# Designing a minibinder for Mycobacterium precorrin-6A synthase (deacetylating)

Target sequence: MQALTARHRIPLNDVGEPVLITTGRQLRERGLTGSAVVMLDADCAFRGCPPQTRIWWGAYLGTEHELLVAGTVGEVGARIVELRAEARARHGWIMDTYLLRAAE

Starting binder sequence: GEDELIAIIQNAAQKAHEIKQKDDDDDDADEKIEDVFLKAFKKIVELYTGDVEIVEDDDGFEVTLDPNDPNDEKILTGLAELRKAFYAALIQ

Structure prediction before any mutation:
């Protein structure tokens, strides 16, 4: 969480605001209504979000294998899917984490 | 406390490692490992909130944490440590 925001240099809301932590399953079922941090998302549930949804994606945070991608789902979503598959094949496992913010 | 947090993390990472070693060719291994991770995170939340009424949806999990709350900050730290332990147990 904090590592994701520090690495992307993102304002995870203002300092001190509550953070909703959810999963890919929950995102697929309920959709996004603001901001959420998504974990445990083997199916890349962000692809169901509108293309202007902002995403800050990370994997292997705090390790020498750290991966970071930021943009909108429309701009970077396909790249994230490819990168995730490549990294999982390379390292044997992956747990990505990402912040979503709905377009205003 | 901290001793309980360490135990939750170490036990979960050990279970994840065992699943990976035993079920290396099993497509279900990732789902099993994710379930171990989620259950461990739920235990971490319960440890610092004293609350057992975390959302118990079979389809998922969600919680709202306030980084300015000292207990929620400990939960966020625990999540980061749990993630690190899983990477140490699972990647090459």
């Amino acid at each position: 969480m904090q590592a994701l925001t520090a690495r992307h240099r993102i304002p995870l809301n203002d300092v001190g605001e509550p953070v909703l932590i959810t999963t890919g399953r929950q995102l697929r079922e309920r959709g996004l209504t603001g901001s959420a941090v998504v974990m445990l998302d083997a199916d890349c549930a962000f692809r169901g979000c509108p293309p202007q949804t902002r995403i800050w994606w990370g994997a292997y945070l705090g390790t020498e294998h750290e991966l970071l991608v930021a943009g909108t789902v429309g701009e970077v979503g396909a790249r994230i899917v490819e990168l995730r598959a490549e990294a999982r094949a390379r390292h044997g496992w992956i747990m990505d984490t990402y912040l979503l913010r709905a377009a205003e | 406390g901290e001793d309980e947090l360490i135990a939750i993390i170490q036990n979960a990472a050990q279970k994840a490692h065992e699943i990976k070693q035993k079920d290396d060719d099993d497509d279900d291994a990732d789902e099993k490992i994710e379930d171990v991770f989620l259950k461990a995170f739920k235990k971490i939340v319960e440890l610092y909130t004293g609350d057992v009424e975390i959302v118990e949806d079979d389809d998922g999990f969600e919680v709202t944490l306030d980084p300015n709350d000292p207990n929620d900050e400990k939960i966020l730290t625990g999540l980061a440590e749990l993630r690190k332990a899983f990477y140490a147990a699972l990647i090459q």

Every structure and every effect on binding described here comes from computation, not from experimental measurement.

## Trial 1: F41M

Problem: What happens when methionine replaces F41 in helix 2 of the starting binder?

Solution: F41M is predicted to boost binding. The phenylalanine rests against target M39, whereas methionine meets target L40. Binder F61 also gains contact with target I21, although binder E62 loses its hold on target T22. A flexible hydrophobic side chain may fit here more easily than a rigid ring. This design becomes the parent, the best so far and the basis for further substitutions.

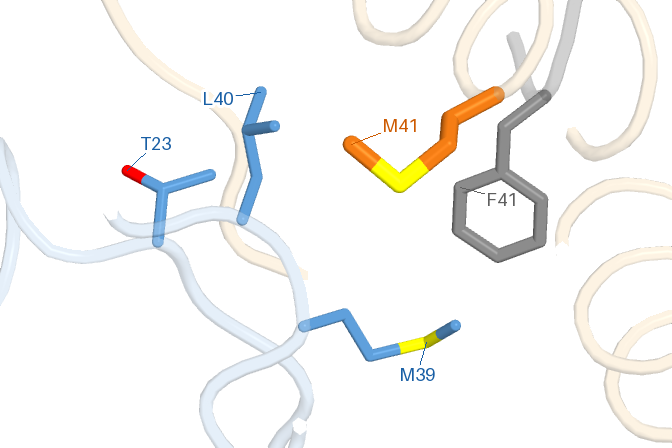
F41M near target T23, M39 and L40; in close-ups the old side chain is gray, the new one orange and target residues blue. The close-ups each come from a single predicted structure, whose polar contacts are dashed; only those that persist from model to model count as bonds in the text.

## Trial 2: F61Y

Problem: How does a hydroxyl on the ring of binder loop residue F61 affect the parent?

Solution: Predicted binding is greatly reduced. Phenylalanine lies against target I21, but tyrosine only grazes it and target T22, T23 and Q26. Binder M41 also loses target L40. The polar hydroxyl may be hard to accommodate in this hydrophobic spot. The parent keeps F61.

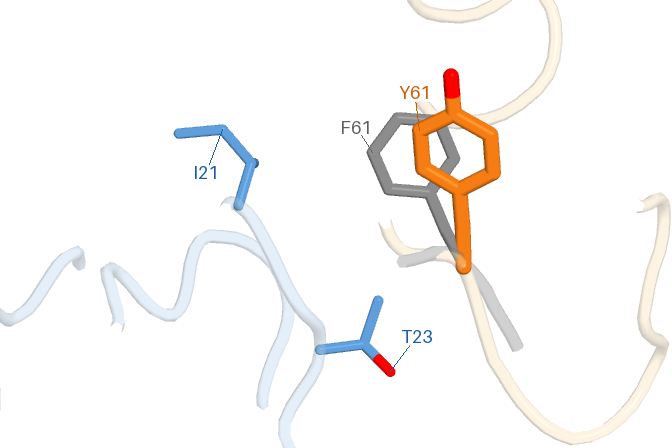
F61Y with target I21 and T23.

## Trial 3: A80L

Problem: What follows from enlarging A80, in the binder's helix 4, to leucine?

Solution: Predicted binding is essentially unchanged. Alanine makes no lasting contact, while leucine reaches target M1, as does binder L76. Hydrophobic contact with the very end of the target chain apparently adds little, and A80 stays.

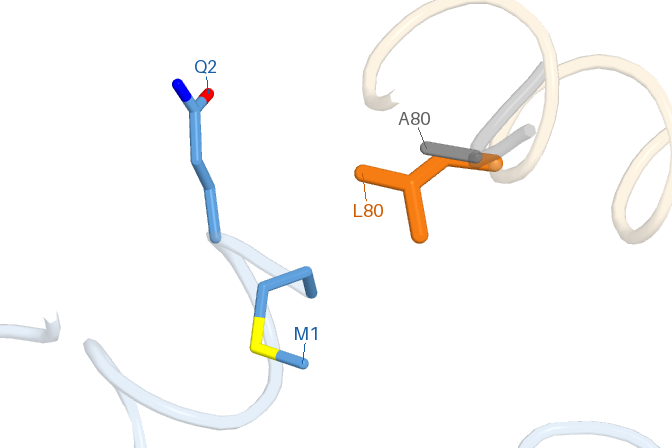
A80L with target M1 and Q2.

## Trial 4: M41V+E73T+I91M

Problem: How does the binder fare with valine at 41 in helix 2, plus threonine at 73 and methionine at 91 in helix 4?

Solution: The combination is strongly disfavored by the calculation. The shorter valine gives up target L40 and merely brushes target M39. Binder I91 touches target Y60, H91 and W93, of which methionine retains only W93. Neither residue at 73 engages the target consistently. Both hydrophobic sites lose packing, but the blame cannot be divided, and the parent stands.

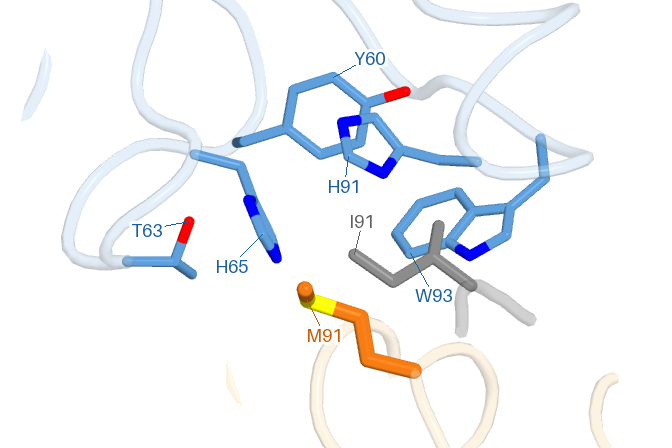
I91M with target Y60, T63, H65, H91 and W93.

## Trial 5: I91N

Problem: What is the effect of asparagine at binder position 91, near the end of helix 4?

Solution: I91N is predicted to diminish binding. Asparagine keeps target W93 but loses Y60 and H91, while binder I33 and F86 also part from W93. A small polar amide probably covers this cluster of rings less well than isoleucine, which is retained.

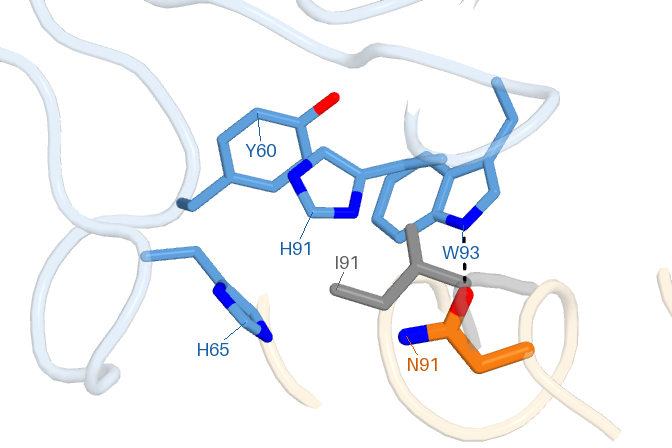
I91N with target Y60, H65, H91 and W93.

## Trial 6: F37Y

Problem: What does tyrosine do in place of F37 in the binder's helix 2?

Solution: The calculation shows no appreciable preference. Either ring sits against target L40 and M95, while binder F86 shifts from target W93 to M95. Unlike position 61, this site seems to have room for a hydroxyl. The parent keeps F37.

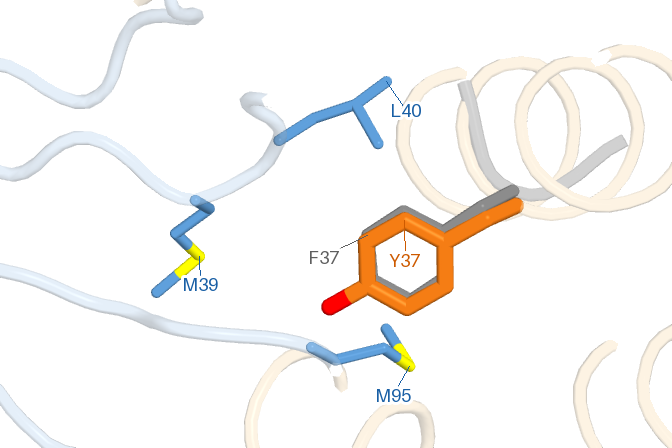
F37Y with target M39, L40 and M95.

## Trial 7: Q92G

Problem: What comes of removing the side chain of the binder's last residue?

Solution: Predicted binding stays about level. Glutamine only skims target H65 and H91, and glycine has no persistent contact, so this side chain appears dispensable. The substitution is not adopted.

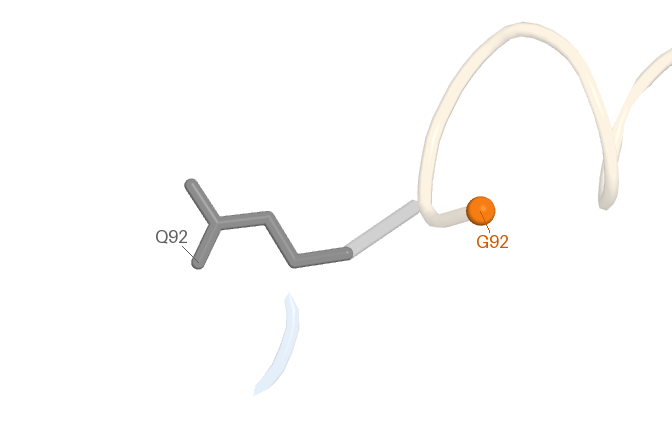
Q92G, with the old binder laid onto the new pose and no target residue close enough to draw.

## Trial 8: G60D+E73R+I91F

Problem: How does the parent respond to aspartate at loop position 60, with arginine at 73 and phenylalanine at 91 in helix 4?

Solution: Predicted binding is improved. Glycine hardly reaches the target, whereas aspartate forms a salt bridge with target R25, hydrogen-bonds to T23 and lies against Q26. Phenylalanine keeps isoleucine's contacts with target Y60, H91 and W93 and adds H65. Position 73 still has no stable partner. Charge pairing and broader ring packing are both plausible contributors, though neither is isolated. All three substitutions enter the new parent.

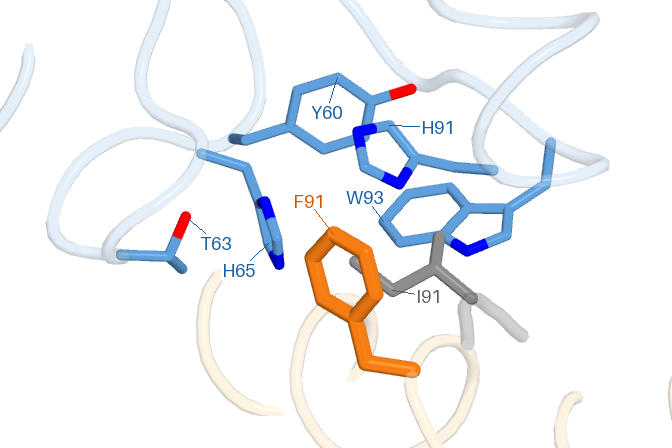
I91F with target Y60, T63, H65, H91 and W93.

## Trial 9: D60E+E62Q+L90M

Problem: What results from lengthening the binder's loop acid at 60, neutralizing the one at 62 and placing methionine at 90 in helix 4?

Solution: Together they leave predicted binding about the same. Binder E60 trades the salt bridge with target R25 for one with R30, but approaches the like-charged target E29. Binder Q62 loses glutamate's bridge to R30 while keeping the hydrogen bond to target T22. Methionine, like leucine, touches target W93, though a backbone hydrogen bond to it disappears. Gains and losses may cancel, and the parent is kept.

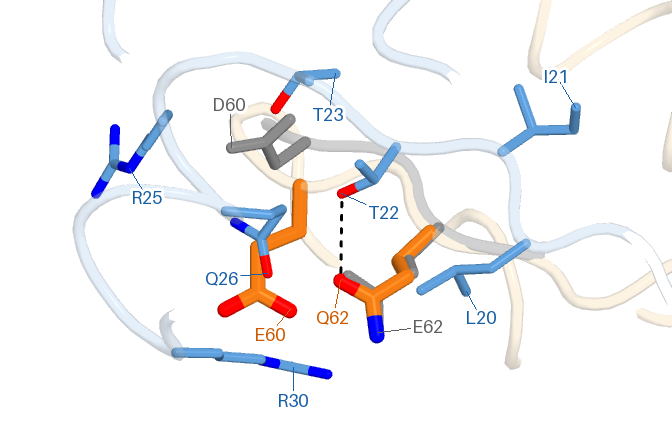
E62Q and D60E with target L20, T22, T23, R25, Q26 and R30.

## Trial 10: E62N+L90Y+F91A

Problem: What happens with asparagine at binder loop position 62, and tyrosine and alanine at 90 and 91 in helix 4?

Solution: This set is disfavored by the calculation. Asparagine still hydrogen-bonds to target T22 but exchanges L20 and R30 for Q26. Tyrosine maintains contact with target W93. Alanine loses everything phenylalanine touches: target Y60, H65, H91 and W93. Emptying that site is a likely cost, although the substitutions are not separated. None is kept.

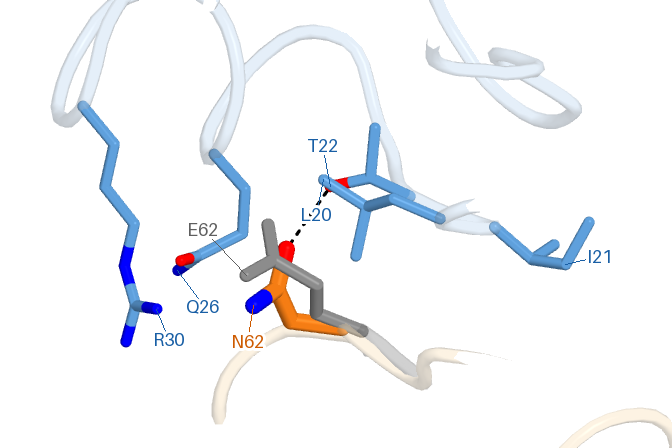
E62N with target L20, I21, T22, Q26 and R30.

## Trial 11: F37L

Problem: How does leucine compare with phenylalanine at position 37 of the binder's helix 2?

Solution: Leucine is predicted to diminish binding. It touches the same target residues, L40 and M95, so the contacts alone do not explain the drop. Since tyrosine is tolerated, a broad aromatic ring may fill the space better. F37 remains.

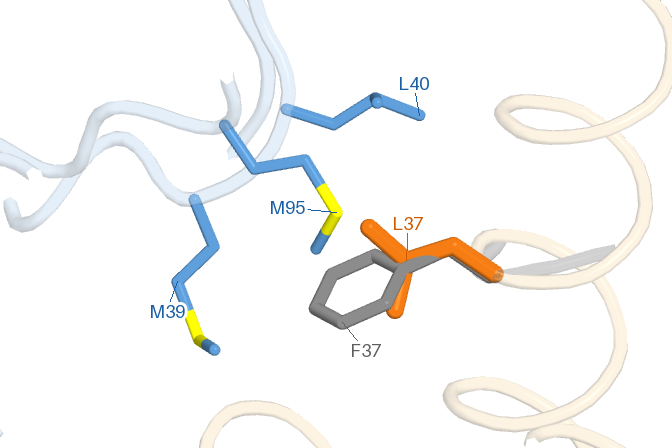
F37L with target M39, L40 and M95.

## Trial 12: E62V

Problem: What is the effect of replacing the binder's loop glutamate at 62 with valine?

Solution: Predicted binding hardly moves. Valine touches target Q26, giving up the salt bridge with R30, the hydrogen bond to T22 and contact with L20. Meanwhile binder D60 gains a hydrogen bond to target Q26, and binder L79 meets target I21. Glutamate's polar bonds may be worth little if exposed to water, or these gains may compensate. The parent retains E62.

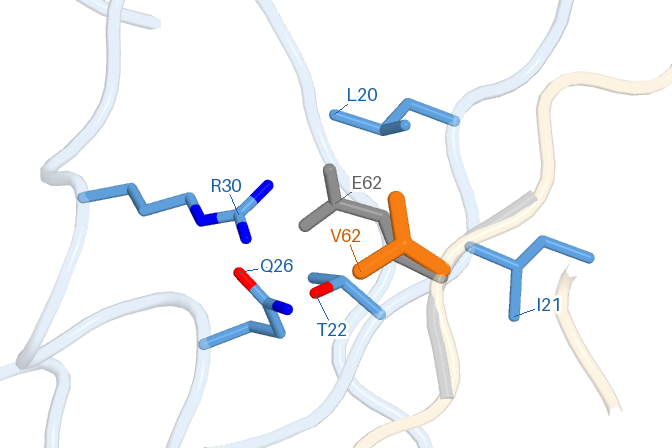
E62V with target L20, I21, T22, Q26 and R30.

## Trial 13: L38Y+F61V+E62Q

Problem: How does the binder fare with tyrosine at 38 in helix 2, plus valine and glutamine at loop positions 61 and 62?

Solution: Predicted binding falls sharply. Tyrosine leaves leucine's packing against target L40 for T23 and M39, and hydrogen-bonds to the target backbone at M39 and L40. Valine only grazes target I21, where phenylalanine sits firmly. Glutamine loses target R30, and binder M41 loses target L40. Because position 62 tolerates change in other trials, suspicion falls on 38 and 61, without singling out either. The parent is unaltered.

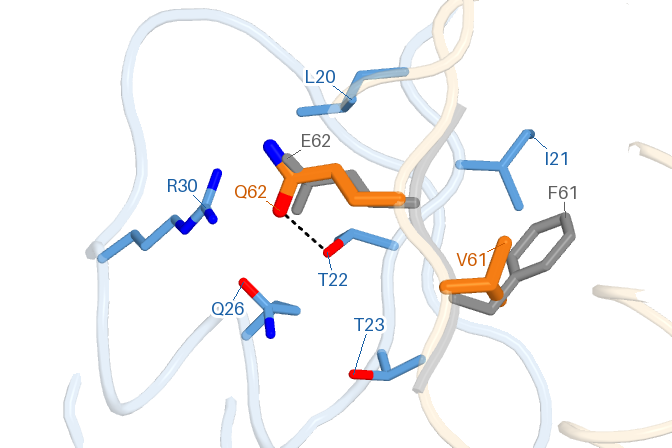
E62Q and F61V with target L20, I21, T22, T23, Q26 and R30.

## Trial 14: F91L

Problem: What does leucine do in place of the ring at binder position 91?

Solution: Predicted binding is roughly unchanged. Leucine loses target H65 but still covers Y60, H91 and W93. In this parent, a branched hydrophobic side chain seems sufficient. F91 nevertheless stays, as leucine offers no gain.

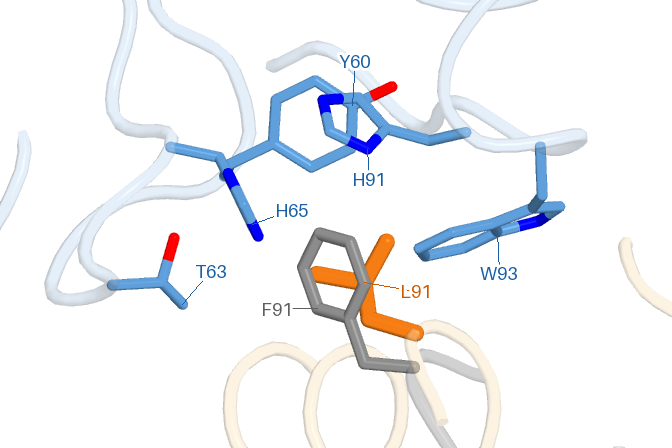
F91L with target Y60, T63, H65, H91 and W93.

## Trial 15: R83Q

Problem: What follows when R83 in the binder's helix 4 becomes a neutral glutamine?

Solution: The calculation rates the two about equally. Both hydrogen-bond to target T97, although glutamine lacks arginine's packing there. Binder D60 loses its bridge to target R25, and binder Y87 its hydrogen bonds to the target backbone, at little net cost. Positive charge appears unnecessary at 83, but the parent keeps arginine.

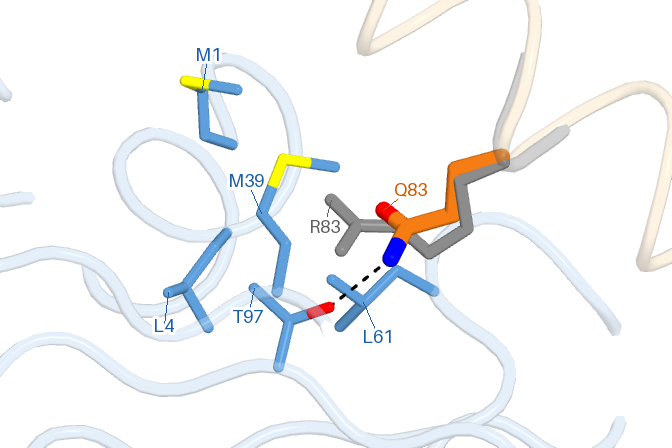
R83Q with target M1, L4, M39, L61 and T97.

## Trial 16: Y87N

Problem: What happens when Y87 in the binder's helix 4 shrinks to asparagine?

Solution: Y87N is favored by the calculation. Tyrosine hydrogen-bonds to the target backbone at Y60 and M95 and touches Y60, L61, T63 and W93. Asparagine stays against Y60 and W93 and bonds instead to the backbone of target L61. Binder L79, K84 and F91 gain contacts with target I21, G62 and T63, respectively. The smaller residue may let the helix settle more snugly. This design becomes the parent.

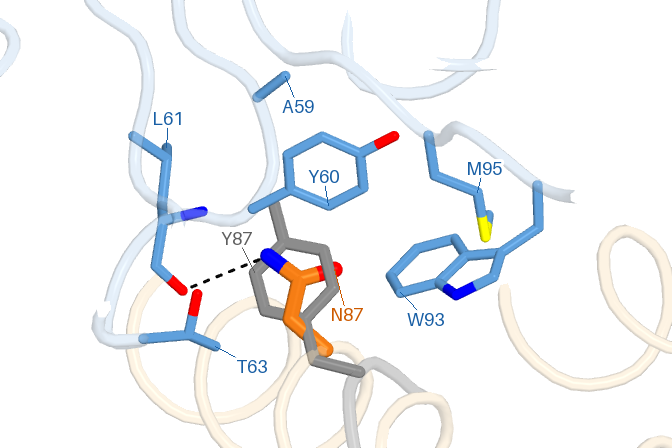
Y87N with target A59, Y60, L61, T63, W93 and M95.

## Trial 17: F91L

Problem: How does leucine at binder position 91 fare now that the parent carries N87?

Solution: This time predicted binding is reduced. Leucine meets the same target residues as phenylalanine: Y60, T63, H65, H91 and W93. However, binder N87 loses target W93, and binder F86 loses target M95. With the nearby tyrosine gone, the larger ring may be needed to keep this region filled, so tolerance seen in one parent need not transfer to another. F91 is retained.

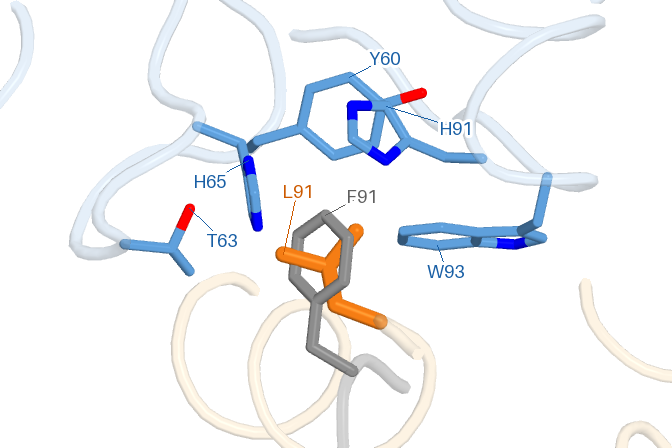
F91L with target Y60, T63, H65, H91 and W93.

## Trial 18: E34N

Problem: What is the effect of asparagine in place of E34 in the binder's helix 2?

Solution: No real change in binding is predicted. Both side chains lean against target L40, a contact that needs no charge. Binder D60 loses its salt bridge with target R25, again without an evident penalty. The parent keeps E34.

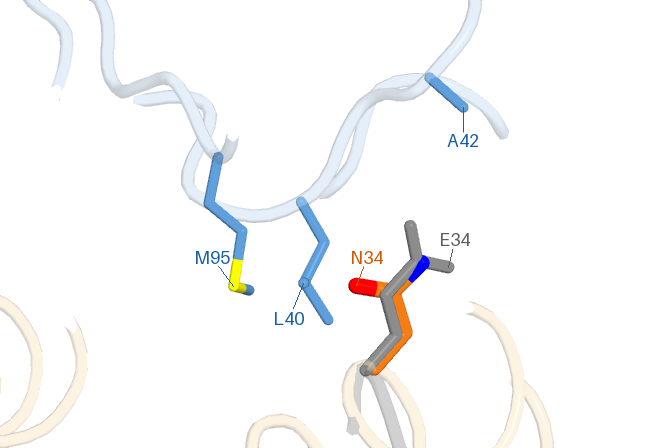
E34N with target L40, A42 and M95.

## The resulting design

The best design carries F41M+G60D+E73R+Y87N+I91F. Its predicted binding is far better than that of the starting binder, and its interface is modelled with confidence.

Final binder sequence: GEDELIAIIQNAAQKAHEIKQKDDDDDDADEKIEDVFLKAMKKIVELYTGDVEIVEDDDDFEVTLDPNDPNDRKILTGLAELRKAFNAALFQ

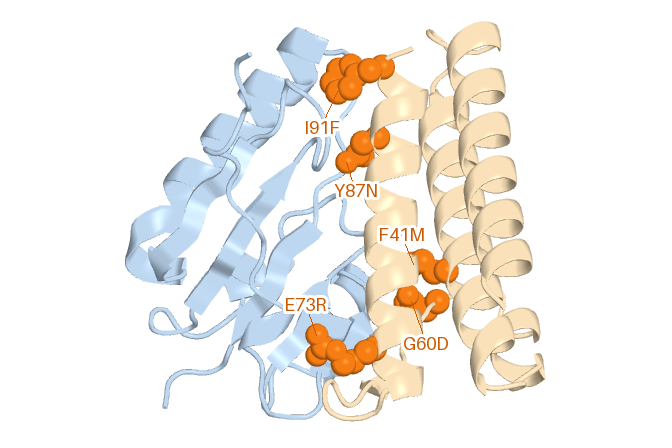
The whole complex, with the target pale blue, the binder pale orange and side chains that differ from the start shown as orange spheres.

## What this target wants from a binder

The predictions favor hydrophobic packing around a paired strand. Binder V63 and L65 form backbone hydrogen bonds with target I21 and V19, though neither position is varied here. Binder F61, L76 and L79 also cover target I21, with phenylalanine preferred at 61. Against target M39, L40 and M95, the calculation favors an aromatic ring at binder 37 and methionine at 41, alongside L38. Around target Y60, H91 and W93, it favors a compact asparagine at binder 87 paired with phenylalanine at 91, while binder L90 rests on W93.

Charge appears more negotiable. Binder D30, D60 and E62 pair with target R88, R25 and R30, respectively, but the latter two bridges can each be lost with little predicted cost. Binder positions 34, 80, 83 and 92 tolerate the substitutions tried.

The predictions argue against tyrosine at binder 61, leucine at 37, asparagine at 91, and leucine at 91 once N87 is present. Valine at 41 or 61, tyrosine at 38, and methionine or alanine at 91 also warrant caution, although each appears only within a disfavored combination.